The starting design is a nanobody of 125 residues, and modelling finds no settled way for it to sit on its target, a protein from Methylobacterium platani with a Crp-type helix-turn-helix domain.

Target sequence: MGRRSAGASVAHLFCELYLKLEVVGLARDHTYQLPLTQQDVGDARGLSNVHVNRVLRDLRESGLISWRRGGLEITDWQELAKLCDFDPTYLHLDRGAT

Starting nanobody: EVQLVESGGGLVQPGGSLRLSCAASGFTFKYDLNAWFRQAPGKEREGVSGIWSTNGSPYYADSVKGRFTISSDNAKNTVYLQMNSLRPEDTAVYYCARLSFPLSSSGFDLVSVYWGKGTLVTVSS

In silico complex, binder last:
Amino acid sequence: MGRRSAGASVAHLFCELYLKLEVVGLARDHTYQLPLTQQDVGDARGLSNVHVNRVLRDLRESGLISWRRGGLEITDWQELAKLCDFDPTYLHLDRGAT
Amino acid sequence: EVQLVESGGGLVQPGGSLRLSCAASGFTFKYDLNAWFRQAPGKEREGVSGIWSTNGSPYYADSVKGRFTISSDNAKNTVYLQMNSLRPEDTAVYYCARLSFPLSSSGFDLVSVYWGKGTLVTVSS
């Protein structure tokens, strides 16, 4: 993927983290612990705090995520993945270790 | 390169305690998760606890919450798992792991998982 909107960029992060954590047994049912701040998410995706806050609000209001007390739930996986054109093939996940 | 060495396993009676240590050497990354996994005979490996490098926030599997405590000593590059109120179902080989979540300048990165050799914990009367 070359360029993404801010919303697509954050959505991709959440999908990527889910699959990486699922491979090692730390995510299940589209839910995982994400003890990062909004600033950490912004830093990871190169977004200002204002932009990341707006993106997270939009994702929550669209019914795509829930993020409370460090727990992140992807409430609509198909739509979140569609938003960012998520393609897990590039991750080359090692499922043999789990 | 990251190398992980576990210690502290052994035989303990139900209700007892053990403290596992994981000494690490090598590189650290901003978004590393330092974690403990376990594998009981005949079962798949499962995550037990983890602690994020960014802010030290802990994570616990429901089966161990309230009984196990993860901590880190950054000066020694060592992660600990204090296991209290041990039960026979806690019997397993415990592995420490470091999971790198590569939000690096190199673009799309694979999850790098570094495993220790494991340390056996047996809870039996």

All structures here are computed, as is every verdict on whether a swap strengthens, weakens or maintains binding; nothing is measured. Residues are numbered sequentially along each chain, without an antibody numbering scheme. Each step makes several swaps in the running best, at first the starting design, and is compared with it. Target residues are called out as such; the others are the binder's.

## Step 1: positions 59, 99 and 113

The swaps are Y to W at position 59 in CDR2, and L to V at position 99 and V to L at position 113 in CDR3. The predicted effect is neutral. These residues change size but stay hydrophobic, and the binder still has no reliable placement. The starting design remains the running best.

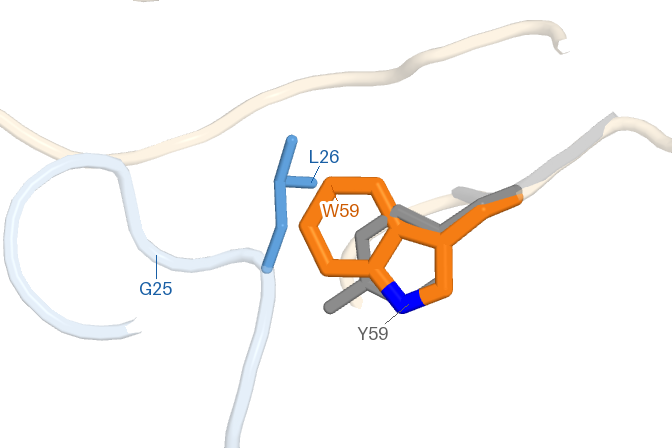
Y to W at position 59 near target G25 and L26, with the old binder overlaid on the new pose, the old side chain gray, the new one orange and target residues blue. In every panel, a dashed line is a polar contact in that particular model; the text follows the consensus of the predictions, so the two can differ.

## Step 2: positions 55, 57 and 108

Changing N to Y at position 55, S to F at position 57 and F to V at position 108 is expected to make little difference. CDR2 gains aromatic rings and CDR3 loses one, but no dependable interface appears. The swaps are dropped.

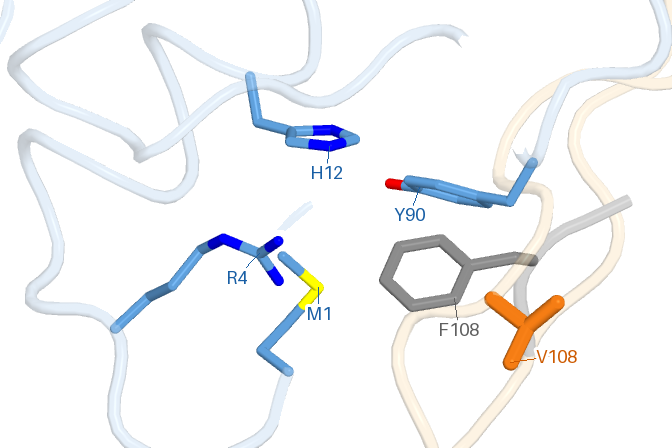
F to V at position 108, with target M1, R4, H12 and Y90.

## Step 3: positions 30, 33 and 109

K to T at position 30, L to I at position 33 and D to E at position 109 are predicted to be tolerated, without gain. CDR1 loses a positive charge and the other swaps are conservative. The pose stays uncertain, and the running best stands.

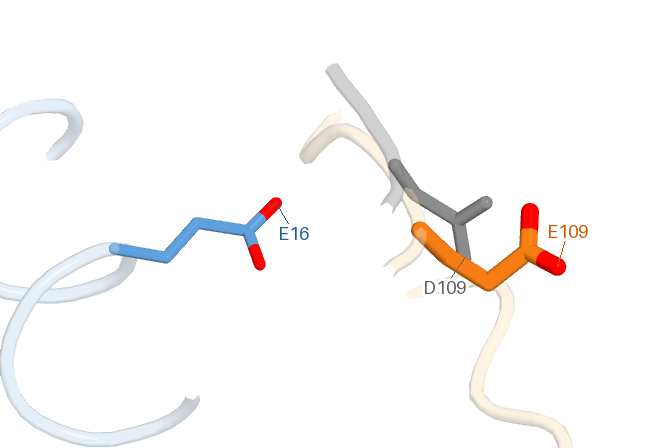
D to E at position 109 near target E16, with the old binder overlaid on the new pose.

## Step 4: positions 52, 55 and 59

CDR2 takes W to T at position 52, N to Y at position 55 and Y to R at position 59. Predicted binding is about the same, so none is kept. With no defined interface to disrupt, this says little about whether W52 or Y59 is dispensable.

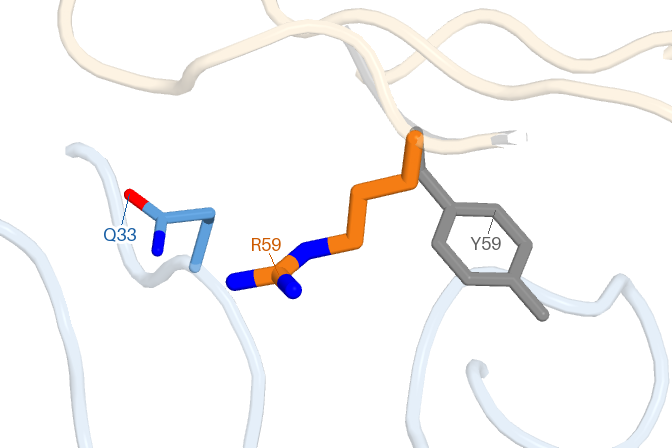
Y to R at position 59 near target Q33, with the old binder overlaid on the new pose.

## Step 5: positions 54, 55 and 110

With T to K at position 54, N to T at position 55 and L to F at position 110, the predicted effect is negligible. An added charge in CDR2 and a ring in CDR3 leave the placement unresolved, and the starting design stays.

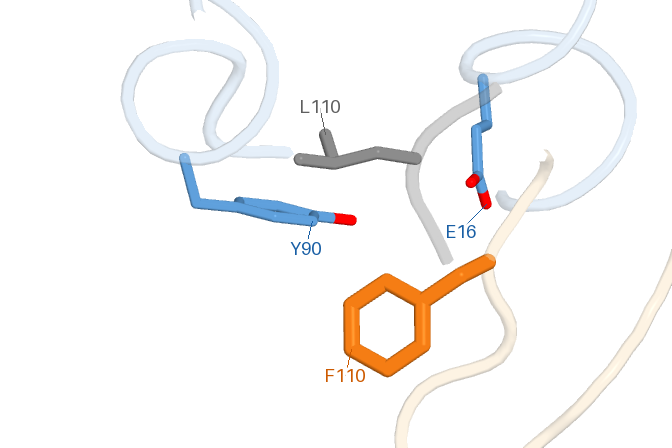
L to F at position 110 near target E16 and Y90, with the old binder overlaid on the new pose.

## Step 6: positions 52, 59 and 113

W to R at position 52, Y to E at position 59 and V to Y at position 113 are expected to hurt. Charges replace aromatic rings in CDR2, but neither design has a trustworthy pose, so contacts cannot explain the decline. The swaps are discarded.

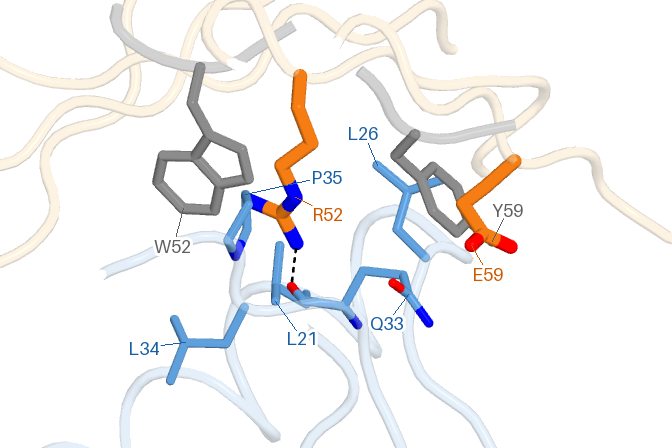
W to R at position 52 and Y to E at position 59, with target L21, L26, Q33, L34 and P35.

## Step 7: positions 54, 58 and 102

Given T to I at position 54, P to T at position 58 and P to V at position 102, the design is predicted to bind much more tightly. It becomes the running best, with all three swaps carried forward.

A definite pose now emerges. In CDR2, I54 rests against target P35, a good match of nonpolar surfaces, and T58 grazes target Q33. V102 in CDR3 makes no lasting contact. Removing the prolines may let the loops adopt shapes that fit the target, but no swap can be credited alone.

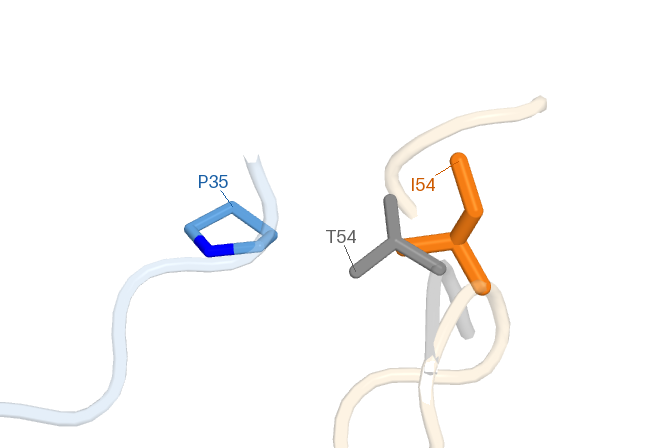
T to I at position 54 beside target P35, with the old binder overlaid on the new pose.

## Step 8: positions 31, 58 and 105

Y to V at position 31, T to H at position 58 and S to E at position 105 are predicted to be severely damaging, and are not kept.

In the running best, Y31 of CDR1 lies against target P35 and L36 and hydrogen-bonds to target D40, while T58 brushes target Q33 and S105 brushes target A44 and R45. After the swaps, the pose is no longer reliable. Valine has neither tyrosine's reach nor its hydroxyl, a plausible cause, though the other swaps may contribute.

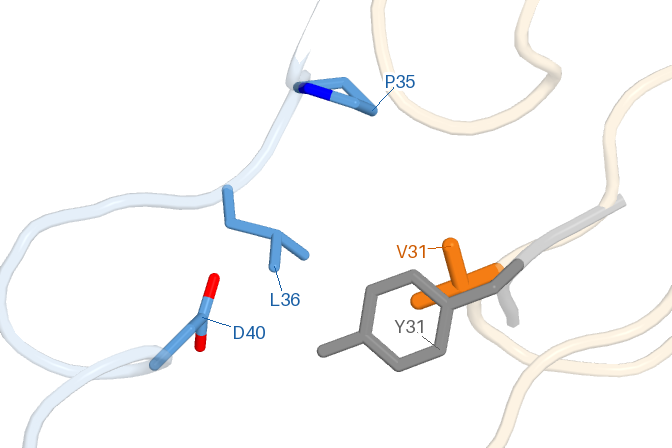
Y to V at position 31, with target P35, L36 and D40.

## Step 9: positions 31, 35 and 59

For Y to N at position 31, A to S at position 35 and Y to I at position 59, the predicted effect is strongly negative. The running best is unchanged.

N31 only skims target P35 and L36 and lacks the bond to target D40, so polarity alone seems a poor substitute for tyrosine. Position 35 loosens its contact with target L26, although I59 keeps that contact and adds target Q33. L33 and L99 also leave target L26, and L99 leaves target V24. New contacts, of F37, D62 and L103 with target V24, R28 and L13 respectively, apparently do not compensate.

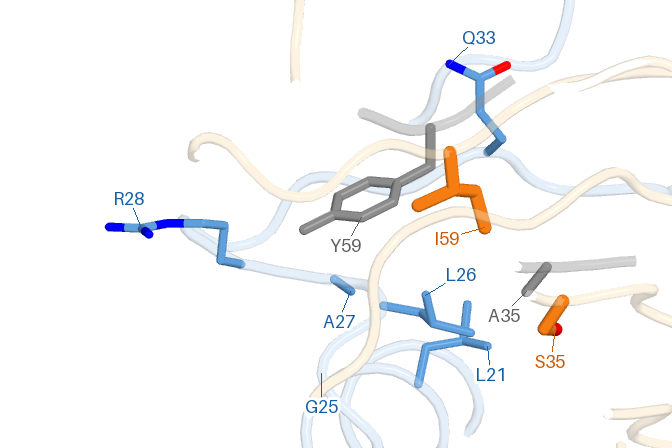
Y to I at position 59 and A to S at position 35, with target L21, L26, A27 and Q33.

## Step 10: positions 30, 103 and 108

K to I at position 30, L to A at position 103 and F to S at position 108 are expected to hurt badly, and are set aside.

K30 only brushes target D40, but the CDR3 residues do more. L103 covers target L36, D40 and A44, and F108 nestles against target L17, P35 and L36, with a backbone hydrogen bond to target K20. None of the replacements keeps a stable contact, and the binder shifts. Alanine and serine are probably too small to cover this largely hydrophobic patch.

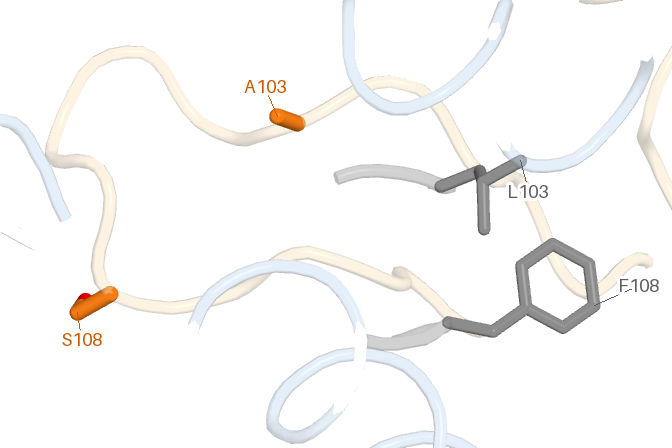
F to S at position 108 and L to A at position 103, with the old binder overlaid on the new pose and no target residue near enough to draw.

## Step 11: positions 30, 99 and 103

The design with K to R at position 30, L to H at position 99 and L to R at position 103 is predicted to bind more weakly, so the running best stays.

R30 grazes target D40 as lysine does. H99 holds on to target V24 but loses target L26, and R103 keeps target A44 but loses target L36 and D40, forming no salt bridge with that aspartate. Leucine's compact, nonpolar shape seems to suit both CDR3 sites better.

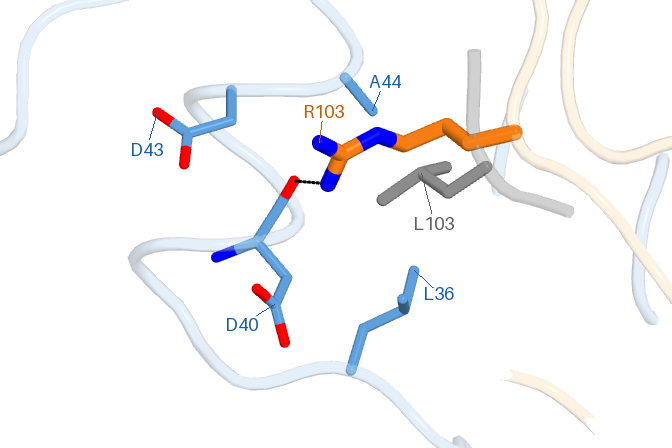
L to R at position 103, with target L36, D40, D43 and A44.

## Step 12: positions 33, 35 and 58

L to I at position 33, A to D at position 35 and T to V at position 58 have a large negative predicted effect and are not adopted.

The direct contacts hardly change: positions 33 and 35 still meet target L26, and position 58 still brushes target Q33. However, F37 and L99 lose target L26, and Y31 loses target P35. One likely cost is pressing aspartate's charge against a leucine, where it would be poorly hydrated.

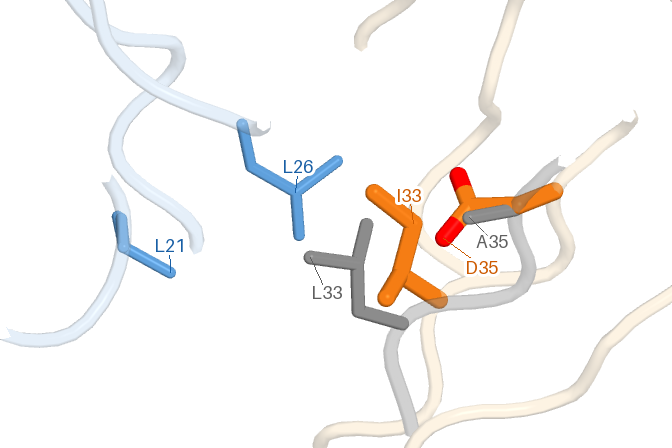
L to I at position 33 and A to D at position 35, with target L21 and L26.

## Step 13: positions 52, 55 and 103

With W to F at position 52, N to Y at position 55 and L to W at position 103, the design is predicted to bind far more weakly. It is discarded.

W52 spans target L21, Q33 and P35 and hydrogen-bonds to the backbone of target Q33, while N55 bonds to the backbone of target L34. Phenylalanine lacks tryptophan's NH donor, tyrosine cannot copy asparagine's short amide, and tryptophan may crowd the space L103 fills. The variant has no dependable pose, so these explanations cannot be separated.

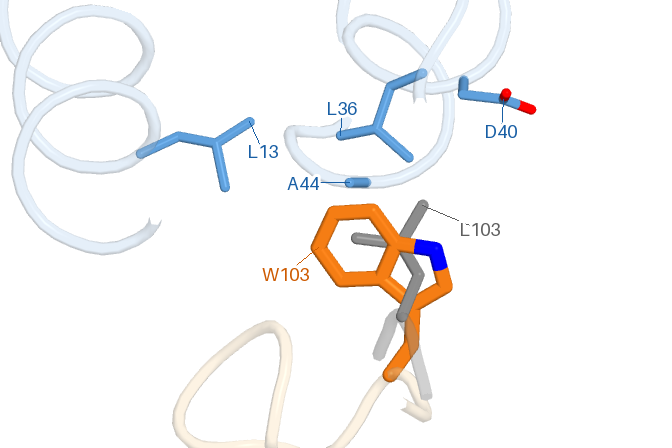
L to W at position 103, with target L13, L36, D40 and A44.

## Step 14: positions 34, 53 and 113

N to D at position 34, S to P at position 53 and V to M at position 113 are predicted to be advantageous. All three enter the running best.

Positions 34 and 53 make no sustained target contact before or after, and position 113 trades packing against target A97 for a light touch on target V24. These contacts do not explain the gain. Proline may stiffen CDR2 in a useful shape, but that is conjecture.

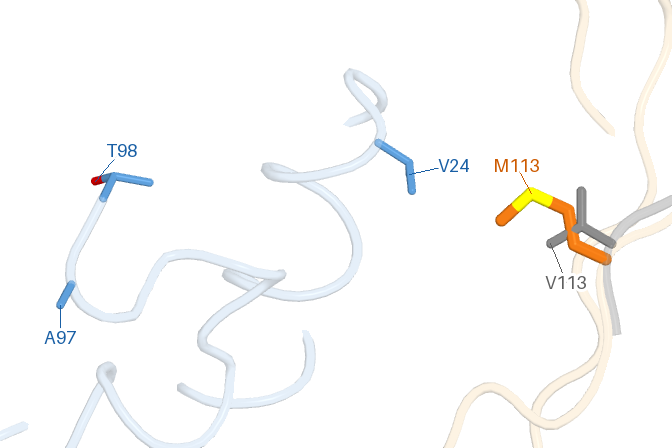
V to M at position 113, with target V24, A97 and T98.

## Step 15: positions 35, 57 and 108

A to V at position 35, S to Q at position 57 and F to L at position 108 are expected to hurt greatly, and are dropped.

V35 still meets target L26, but framework residue F37 no longer does, perhaps because valine needs more room. Q57 exchanges serine's close fit on target Q33 for glancing contacts, and I54 loses target P35. L108 keeps target L17 and the backbone bond to target K20, but loses target P35 and L36 and the backbone bond to target E16. Hydrophobicity without the broad ring appears insufficient there.

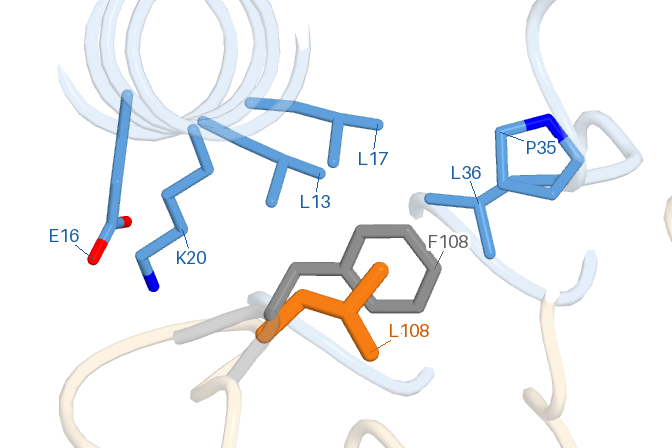
F to L at position 108, with target E16, L17, K20, P35 and L36.

## Step 16: positions 57, 59 and 107

S to A at position 57, Y to K at position 59 and G to L at position 107 are predicted to be highly damaging. The running best holds.

A57 preserves the contact with target Q33. Y59 lies against target L26 and A27, whereas K59 merely skims target L26, T31 and Q33. L107 turns glycine's light contacts into packing against target E16 and Y90, but F108 loses target L36 and A35 loses target L26. The added bulk may disturb CDR3 while lysine leaves a nonpolar surface poorly covered.

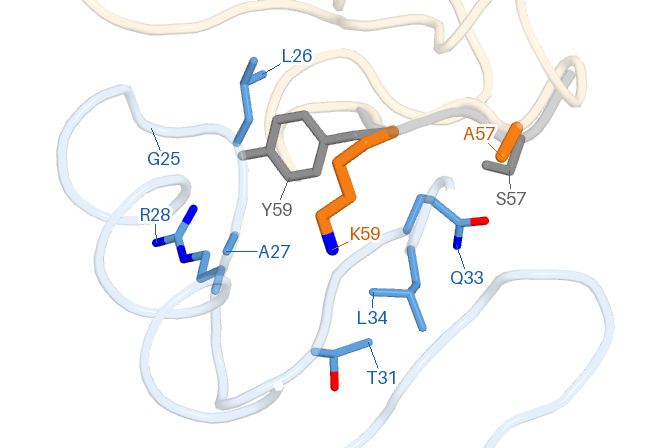
Y to K at position 59 and S to A at position 57, with target L26, A27, T31 and Q33.

## Step 17: positions 107, 109 and 110

CDR3 takes G to V at position 107, D to F at position 109 and L to Y at position 110. The predicted effect is negative, and the swaps are not kept.

D109 forms a salt bridge with target K20 but sits near the like charge of target E16. F109 gives up both, leaning on target L13 and bonding to target K20 through its backbone. V107 and Y110 touch the target only lightly. Meanwhile, S105 loses its backbone bond to target R45, and F108 loses target P35 and its bond to target E16. As in step 16, replacing glycine may distort the loop.

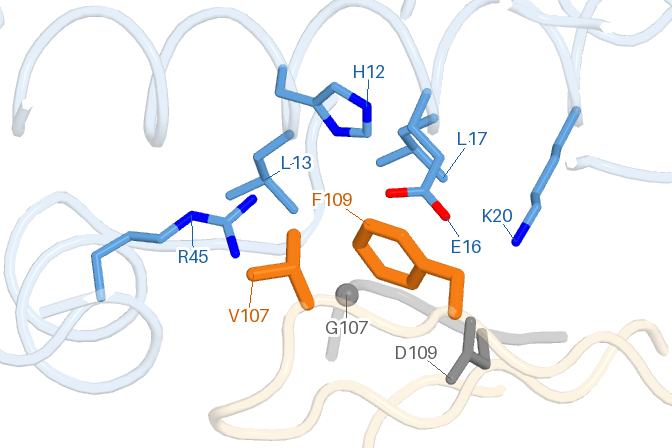
D to F at position 109 and G to V at position 107, with target L13, E16, K20 and R45.

## The final design

The best design overall comes from step 14 and carries the swaps of steps 7 and 14: D34, P53, I54, T58, V102 and M113. It is predicted to bind much more tightly than the start, with moderate confidence in the modelled interface.

Final nanobody: EVQLVESGGGLVQPGGSLRLSCAASGFTFKYDLDAWFRQAPGKEREGVSGIWPINGSTYYADSVKGRFTISSDNAKNTVYLQMNSLRPEDTAVYYCARLSFVLSSSGFDLVSMYWGKGTLVTVSS

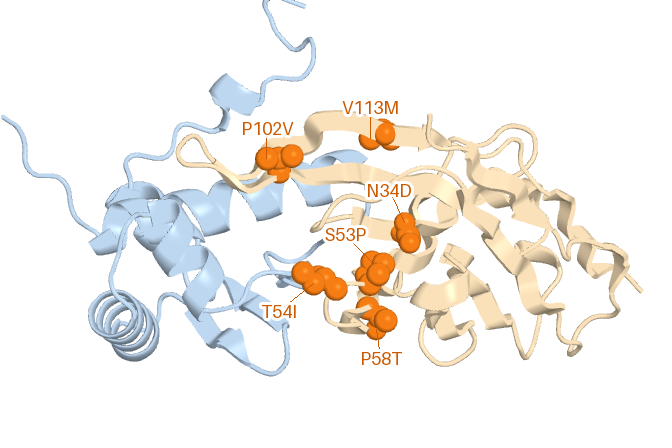
The final complex, with the target pale blue, the binder pale orange and side chains that differ from the start as orange spheres.

## What this target wants

The predictions favor nonpolar coverage edged with hydrogen bonds, though grouped swaps make each preference an inference. Around target P35 and L36, they favor tyrosine at position 31, which also bonds to target D40, a medium aliphatic side chain at position 103, and phenylalanine at position 108. F101 adds coverage of target L17 and L21, and I54 of target P35. Along target Q33 and L34, they favor backbone bonding from W52 and N55, with a small residue at position 57.

Target L26 is best served by L33, a small nonpolar A35, F37 and an aromatic Y59. At the rim, acidic D62 and D109 pair with target R28 and K20, although each also lies near a target acid.

The predictions argue against shrinking the aromatic anchors, putting charge or polarity against the target's leucines, enlarging positions 35 and 103, and replacing G107 with a bulky residue.